# Antibody substitutions at an interface with Exodeoxyribonuclease X

The target, Exodeoxyribonuclease X (residues unprefixed): MNFQSWPQRVLVVDVEGNGTNPPDLVEIAALPVRDGQPDTSTAKAWLIRPERPVTARAVSIHGLTNELLADEPAWAELADPVHDFLGRDWICAHNAHVDYRELSRHLPKWEPAGVIDTLRLAKATHKGLPSYSLDALLKHLEPDLSQAPRVGRHRATYDAYATAQLLIAMASHYENWDQLIAAAVPPNLPGAPQPETEPTLW

The starting antibody Fv (heavy chain H:, light chain L:, each numbered sequentially): VH: EVQLQESGAELVRPGTSVKMSCKAAGYTFEKYLIGWVKQRPGHGLEWIGDILPEYGLANYNEKFKGKATLTADTSSSTAYMQLSSLTSEDSALYYCARLDPDLGFAFDYWGQGTLVTVSA VL: DIVMTQSPASLSASVGETVTITCRASENIDDKLTWYQQKQGKSPQLLVYNADSLAEGVPSRFSGSGSGTQFSLKINSLQPEDFGSYYCQHNLYEHSTFGTGTKLEIK

Computed backbone of the complex, before any changes:
Amino acid sequence: MNFQSWPQRVLVVDVEGNGTNPPDLVEIAALPVRDGQPDTSTAKAWLIRPERPVTARAVSIHGLTNELLADEPAWAELADPVHDFLGRDWICAHNAHVDYRELSRHLPKWEPAGVIDTLRLAKATHKGLPSYSLDALLKHLEPDLSQAPRVGRHRATYDAYATAQLLIAMASHYENWDQLIAAAVPPNLPGAPQPETEPTLW
Amino acid sequence: EVQLQESGAELVRPGTSVKMSCKAAGYTFEKYLIGWVKQRPGHGLEWIGDILPEYGLANYNEKFKGKATLTADTSSSTAYMQLSSLTSEDSALYYCARLDPDLGFAFDYWGQGTLVTVSA
Amino acid sequence: DIVMTQSPASLSASVGETVTITCRASENIDDKLTWYQQKQGKSPQLLVYNADSLAEGVPSRFSGSGSGTQFSLKINSLQPEDFGSYYCQHNLYEHSTFGTGTKLEIK
């Protein structure tokens, strides 16, 4: 992979919700990838007090209880800083349509340059796996997580680091950015090749 | 091996309460939700609610709010459901089941069911 | 609330036949669809999760498919032990709603 062909900053994001339909965001992590490396020194993470309480199912996934979030800022206080940090850069997530949908709903004026999905990329680079969940891919590929941020109240920060390492590992199957995004961008998300003929099914 | 053992059948009078138990074995009890399901002939399966034992955090189907109360005791690896103000509509078979977040919160292991009969 | 509707409500079939049971969600549930089998007098048992993933120990003659609002469970080459009731369930977000059920009877 020629990392000089990449955008200067690619943001690996992970979000957690309160478990309602639709979800309120309770955590956002954004980890820059620069020159083929995660840049933890400039990473950002935000805990958010949701308008609706966190459900038991959501707590079972991320461990963020209503008590832990009670003193955190509400979304209205964080929208501008989050928007400013995300900018217009490419984002990357595992099963990225979920993260893109939830971030877009919370930031209606936000327009990333494109969206990379590591789940889609893994299906292209590692065919025939029984599962493509983040945990399953981590077990299969065993990327170096020795420098991952310590997980406490910031599970999304750990997952963003893990996703970044998966992205970098799988990127080795491609020569440059253009080849990578052809495989990794879901249809109908920013950065997808525009078909000249057939509409896609949504 | 994961096992859920429910308490025995209950014959109770209208207007009373009943509390049933679900004892878990073979996994880290406090980390997985326990869900409760009602089954009556002709009505299929109805989800009542679930509880995360680590925090005692329960969520209910709106239909069962005020009817069912879910609790858990992590020291005994036992979940409980109490049904209040019993009527004939509450006569049913009641299951507990474990929810697995890695399986999309599918109910992967079920108890054998507790039969509740409400009889005047 | 998301309403889950199964079709058909009952079905008669012979051993060796292939059958398909359908489940419709009233709104998009992505792939958050689960299938259970319940034999007479027994607890439900997990068959399929996340629409198309077979649970451990489930025979490969079972297969799940679908996404969004339309889902199917297919049973190839029915065996005597496959007769019973089948339920779909969504697990989207904080709720779990079961489908109306399909009873599969021997012809």

All structures and binding effects here are computed, not measured.

1. We begin with L:L92I and L:Y93G. L:Leu92 grazes the target's Asn21, while L:Tyr93 rests against Thr20, Asn21 and Pro23 and hydrogen-bonds to Arg57 through its backbone. Does predicted binding get worse or better? Most likely neither, so the starting design remains our template. L:Gly93 keeps only the backbone bond, and L:Ile92 settles against Asn21, perhaps offsetting the lost ring.

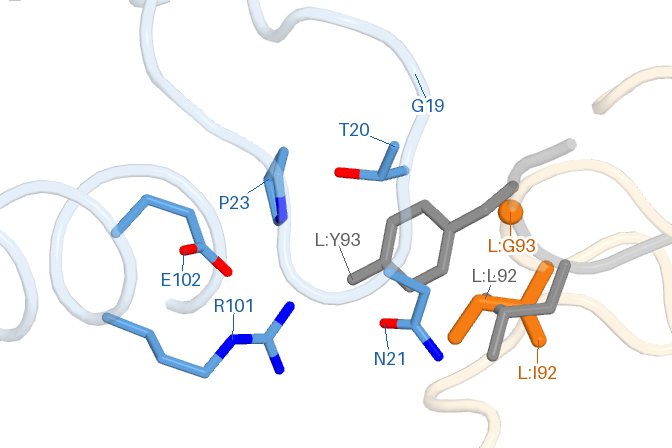
L:L92I and L:Y93G near Thr20, Asn21 and Pro23, with old side chains gray, new ones orange and target residues blue. In every panel, a dashed line is a polar contact in that particular model; the text follows the consensus of the predictions, so the two can differ.

2. H:Leu33 lies against Ala56 and Arg57, and L:Tyr93 against the Thr20 loop. Do H:L33G and L:Y93F hold the target more firmly than the template does? No, less firmly, by prediction. L:Phe93 still covers the loop, but H:Gly33 makes no lasting contact, and neighbors lose contacts with Val59 and Thr65. The missing leucine is a plausible cause, though not an isolated one.

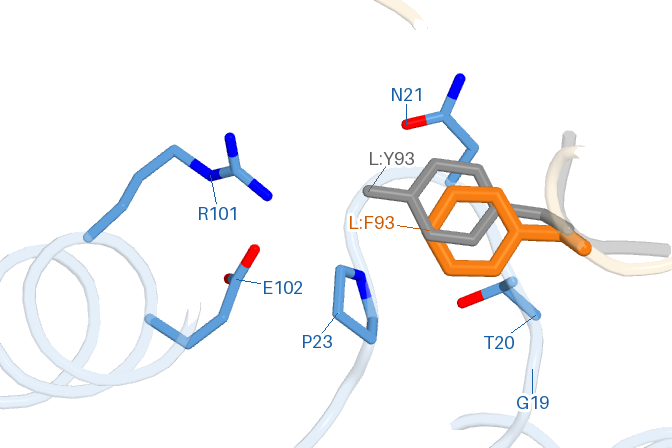
L:Y93F beside Gly19, Thr20, Asn21 and Pro23.

3. H:Pro101 brushes Ser60 and Ile61, and L:Asp30 forms a salt bridge with Arg101. Are H:P101L and L:D30K harmful or helpful to the complex? Harmful, as modelled. H:Leu101 leans on Ile61, but L:Lys30 puts a positive charge beside Arg101, probably turning attraction into repulsion.

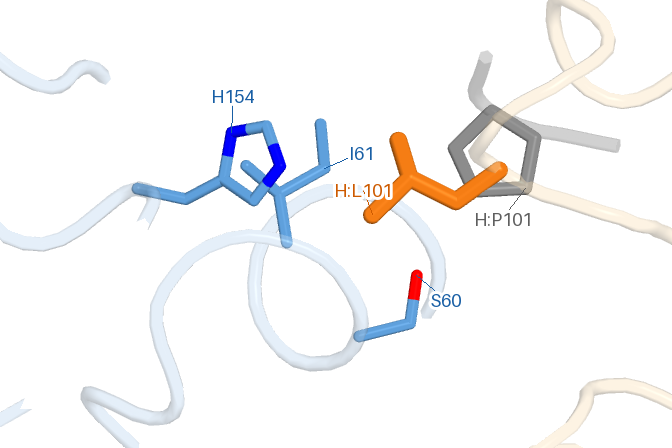
H:P101L with Ser60, Ile61 and His154.

4. H:Phe105 sits against Arg57 and Ile61, while L:Asp31 has no stable partner. Should a design with H:F105L and L:D31N bind worse than the template? No, it is predicted to bind better, and it becomes the template. H:Leu105 keeps both contacts, L:Asn31 grazes Asn95, H:Leu33 reaches Ser60, and H:Pro101 closes onto Ser60 and Ile61. The smaller leucine may let its neighbors approach this target helix, although the two substitutions are not separated here.

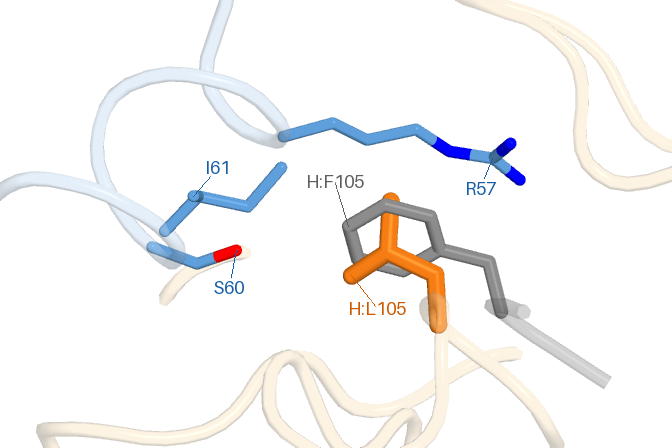
H:F105L with Arg57, Ser60 and Ile61.

5. In this template, L:Ser53 hydrogen-bonds to Ser131 and L:Glu94 rests on Thr55. Would L:S53L and L:E94T tighten or loosen the grip? Loosen it greatly, the prediction says. Both new side chains only skim the target, and H:Asp102 loses a salt bridge with Arg155. Leucine cannot replace serine's hydroxyl bond, which may explain part of the loss.

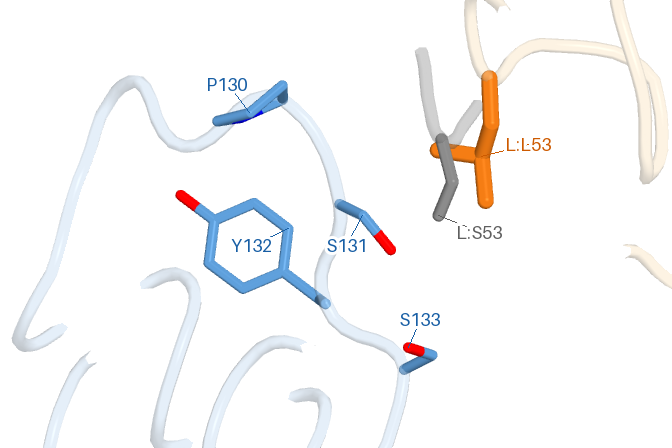
L:S53L beside Pro130, Ser131 and Tyr132.

6. H:Pro101 fits against Ser60 and Ile61, while L:Asn91 hardly reaches Arg57. Does binding get worse or better with H:P101N and L:N91W? Far worse, as computed. H:Asn101 adds hydrogen bonds to Ser60, yet L:Trp91 gains nothing, and contacts elsewhere with Ala56 and Arg155 disappear. Losing proline's rigidity or accommodating tryptophan's bulk could outweigh the new bonds.

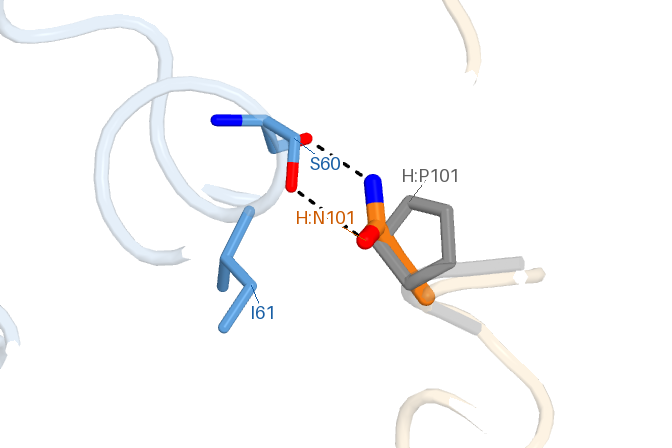
H:P101N with Ser60 and Ile61.

7. H:Leu105 touches Arg57 and Ile61, and L:Asp52 pairs with Lys123. Do H:L105I and L:D52E leave the target more firmly bound? No, about as firmly in the prediction, and the template stays. The packing and the salt bridge both survive, presumably because each substitution preserves the side chain's character.

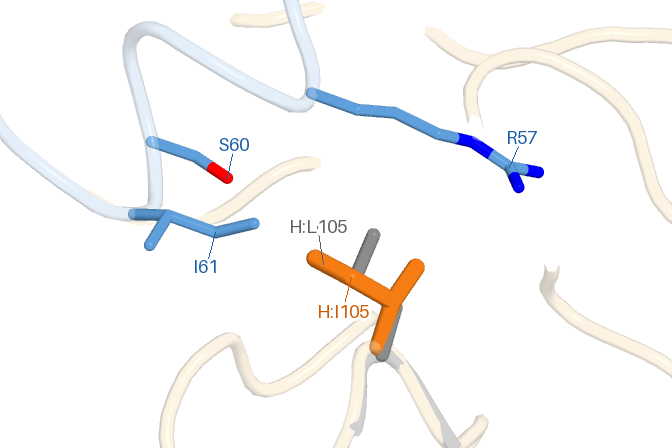
H:L105I with Arg57, Ser60 and Ile61.

8. H:Asp102 bridges to Arg155 but sits near the like-charged Asp135, and L:Asn91 grazes Arg57. Should H:D102K with L:N91P bind worse? Yes, it is predicted to fall below the template. H:Lys102 gains a salt bridge with Asp135 but gives up Arg155. That trade may be unfavorable, or proline may distort the light-chain loop, where L:Tyr93 loses Pro23.

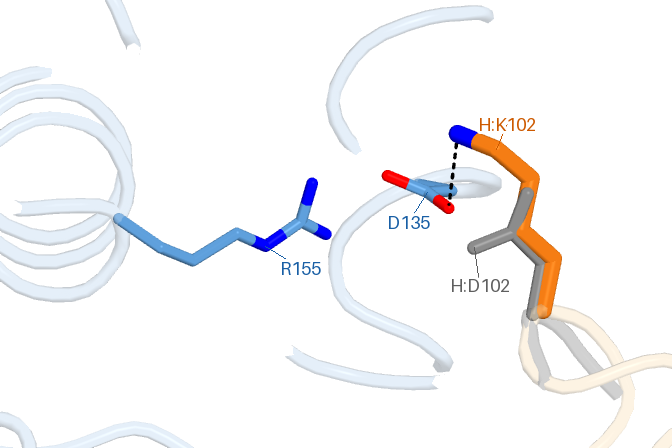
H:D102K with Asp135 and Arg155.

9. L:Ser53 hydrogen-bonds to Ser131, and L:Ser96 to Arg57. Would L:S53K and L:S96Q tighten or loosen the modelled grip? Loosen it sharply. Both replacements touch their partners without those hydrogen bonds, and H:Asp50 loses its salt bridge with Arg57. Longer side chains seem to upset the geometry that small serines allow.

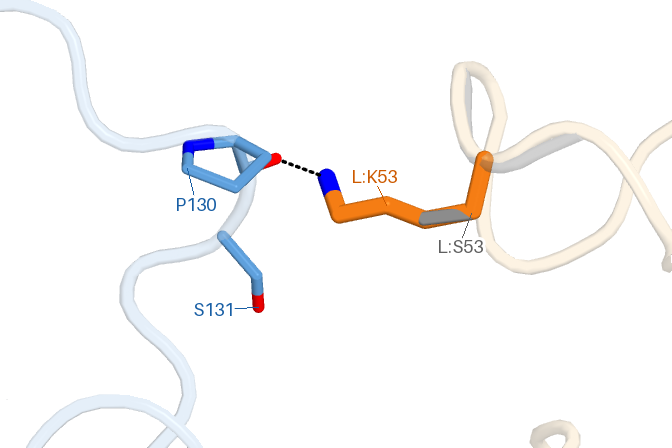
L:S53K near Pro130 and Ser131, with the old binder laid onto the new pose.

10. H:Leu33 contacts Arg57 and Ser60, while L:Tyr93 covers the Thr20 loop and bonds to Arg57. Are H:L33F and L:Y93W harmful or helpful? Very harmful, by prediction. No reliable bound arrangement emerges, so contacts cannot explain the result. Crowding by the larger side chains is one possibility.

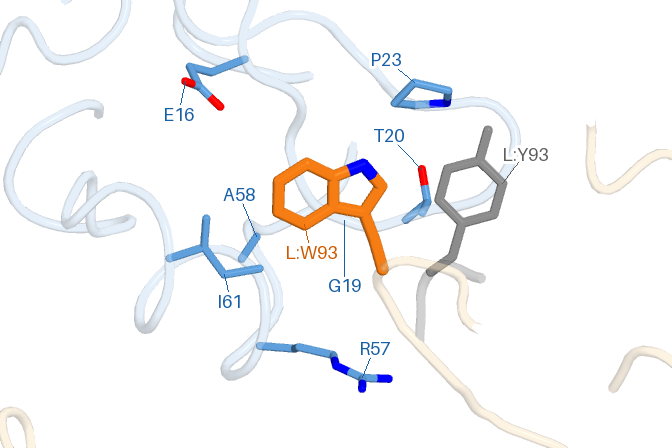
L:Y93W with Gly19, Thr20, Pro23 and Arg57.

11. L:Asn31 just reaches Asn95, and the L:Tyr93 ring lies along Gly19, Thr20, Asn21 and Pro23. Does predicted binding get worse or better with L:N31D and L:Y93G? Better, most likely, and this design becomes the template. The restored L:Asp31 hydrogen-bonds to Asn95, L:Gly93 keeps the backbone bond to Arg57, and L:Leu92 meets Asn21. The ring appears dispensable, but design 1 also removed it without a gain, so any benefit may depend on the surrounding residues.

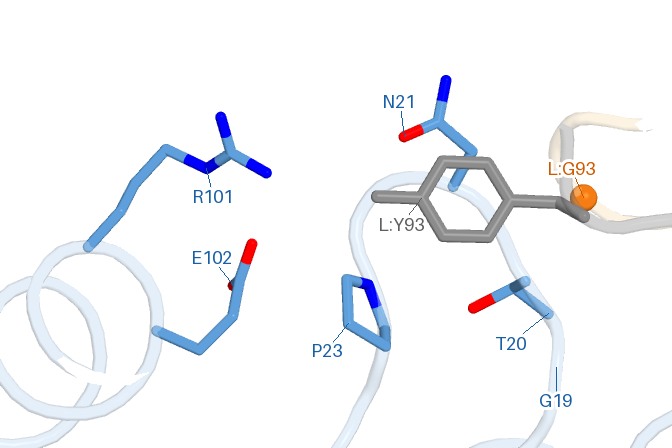
L:Y93G beside Gly19, Thr20, Asn21 and Pro23.

12. H:Tyr55 rests on Val59 and Thr65, and the L:His95 backbone bonds to Arg57. Do H:Y55S and L:H95N hold the target more firmly? No, about as firmly, as computed. H:Ser55 loses contact, suggesting that this ring contributes little, while L:Asn95 keeps the backbone bond.

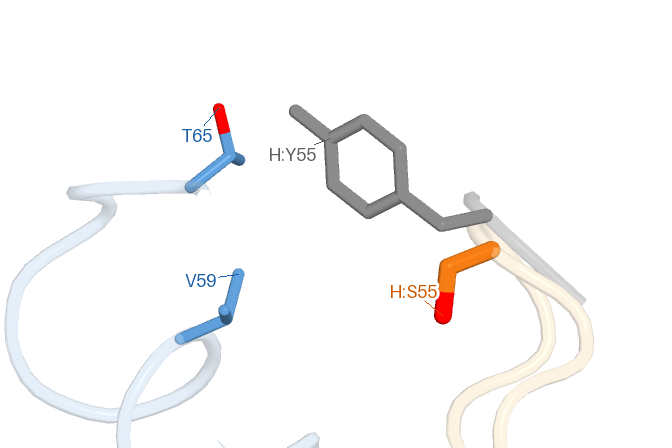
H:Y55S with Val59 and Thr65.

13. H:Asn59 skims Arg57, while L:Leu54 touches Pro130 and shares a backbone-to-backbone hydrogen bond with it. Are H:N59Q and L:L54K harmful or helpful? Neither; the predicted effect is roughly neutral. H:Gln59 lies more closely against Arg57, and L:Lys54 keeps both Pro130 interactions, which probably depend little on side-chain identity.

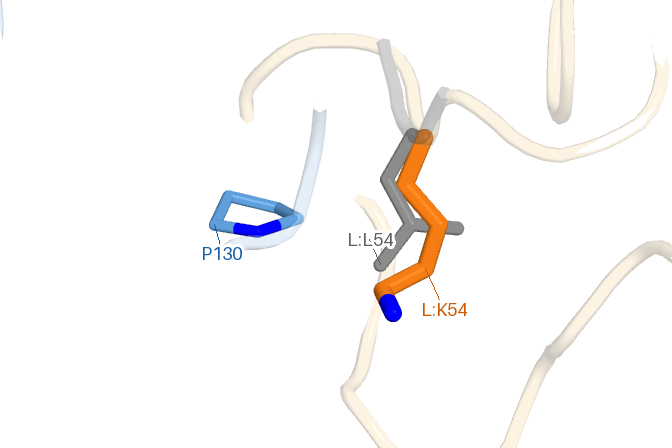
L:L54K beside Pro130.

14. L:Asp31 hydrogen-bonds to Asn95, and the framework residue L:Tyr49 to Ser131. Should L:D31E with L:Y49N bind worse? No, it is expected to roughly match the template. L:Glu31 bonds to both Asn95 and His97, while L:Asn49 falls out of contact. The gain and loss may cancel.

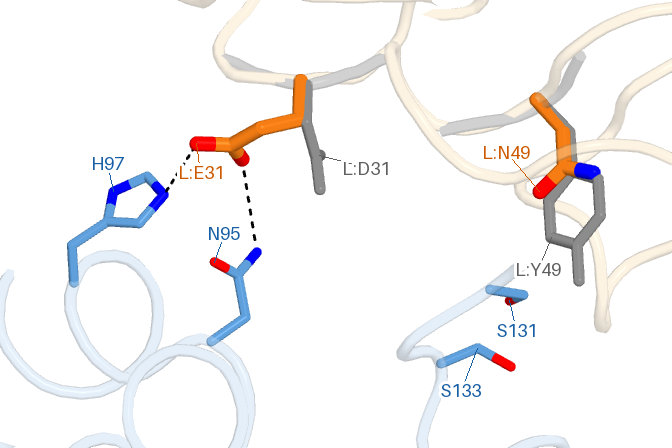
L:D31E and L:Y49N with Asn95, His97 and Ser131.

15. H:Pro101 sits against Ser60 and Ile61, and L:Asp52 bridges to Lys123. Would H:P101N and L:D52N tighten or loosen the grip? Loosen it greatly, as modelled. H:Asn101 bonds to the Ser60 backbone and still touches Ile61, but neutral L:Asn52 loses Lys123. Design 6 also carried H:P101N, which casts suspicion on it, though the lost salt bridge could matter as much.

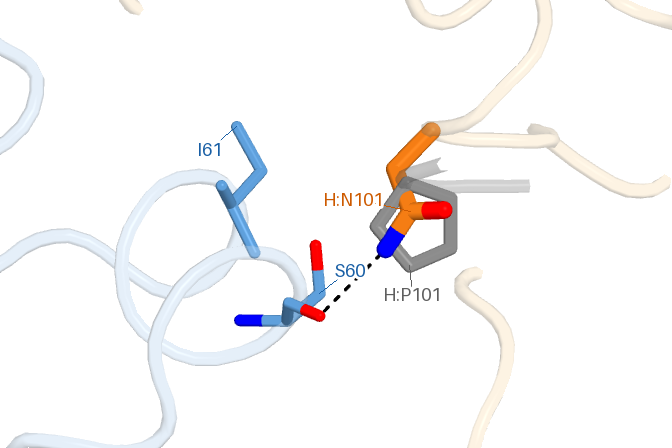
H:P101N beside Ser60 and Ile61.

16. H:Leu52 contacts Val59 and Ser60, and L:Asn28 brushes Arg101. Does predicted binding get worse or better with H:L52F and L:N28A? Most likely neither. H:Phe52 adds Ala56, H:Leu33 loses Ser60, and L:Ala28 has no steady partner. The larger ring seems merely to redistribute the packing.

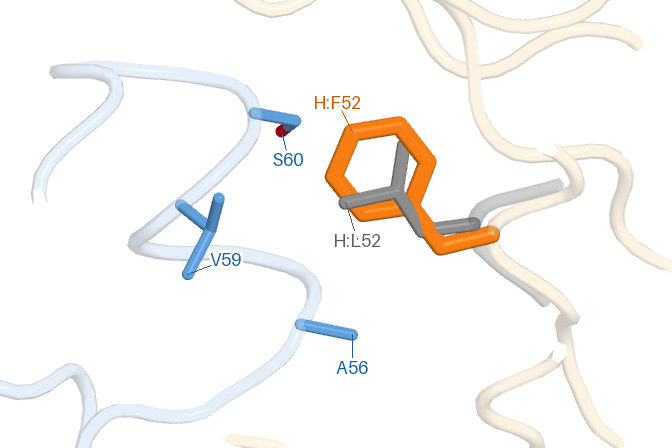
H:L52F with Ala56, Val59 and Ser60.

17. H:Leu33 lies against Ala56, Arg57 and Ser60, while H:Leu99 grazes Arg57. Do H:L33I and H:L99M leave the target more firmly bound? No, about as firmly, by prediction. H:Ile33 gives up Ala56 and H:Met99 settles against Arg57, apparently an even exchange between similar hydrophobic side chains.

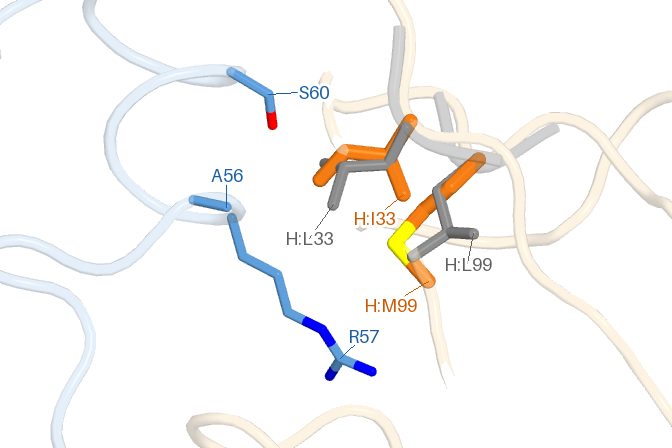
H:L33I and H:L99M with Ala56, Arg57 and Ser60.

The best overall is design 11, predicted to bind far better than the start. Because L:D31N was reversed, it carries only H:F105L and L:Y93G.

Its sequence: VH: EVQLQESGAELVRPGTSVKMSCKAAGYTFEKYLIGWVKQRPGHGLEWIGDILPEYGLANYNEKFKGKATLTADTSSSTAYMQLSSLTSEDSALYYCARLDPDLGLAFDYWGQGTLVTVSA VL: DIVMTQSPASLSASVGETVTITCRASENIDDKLTWYQQKQGKSPQLLVYNADSLAEGVPSRFSGSGSGTQFSLKINSLQPEDFGSYYCQHNLGEHSTFGTGTKLEIK

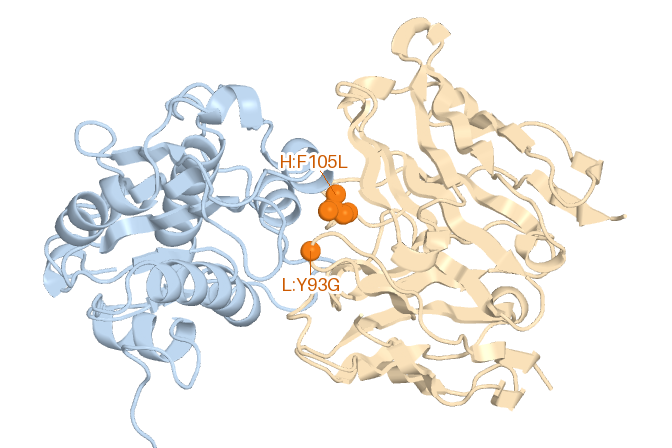
The whole final complex, with the target pale blue, the binder pale orange and side chains that differ from the start as orange spheres.

What, then, does this target want? The predictions favor surrounding Arg57 with an acid at H:50, a small hydroxyl at L:96, and backbone hydrogen bonds from L:93 and L:95, with glycine sufficient at L:93. Along the helix from Ala56 to Ile61, they favor leucine or isoleucine at H:33 and H:105, proline at H:101, and a hydrophobic residue at H:52. Farther out, they favor acids at L:30 and L:52 facing Arg101 and Lys123, and serine at L:53 facing Ser131.

Since substitutions came in pairs, the warnings are inferences. The predictions disfavor a positive charge beside Arg101, longer replacements for the hydrogen-bonding serines, loss of H:Pro101, glycine at H:33, and larger aromatics at H:33 and L:93 together. An added hydrogen bond or salt bridge does not guarantee better predicted binding when existing interactions are lost along the way.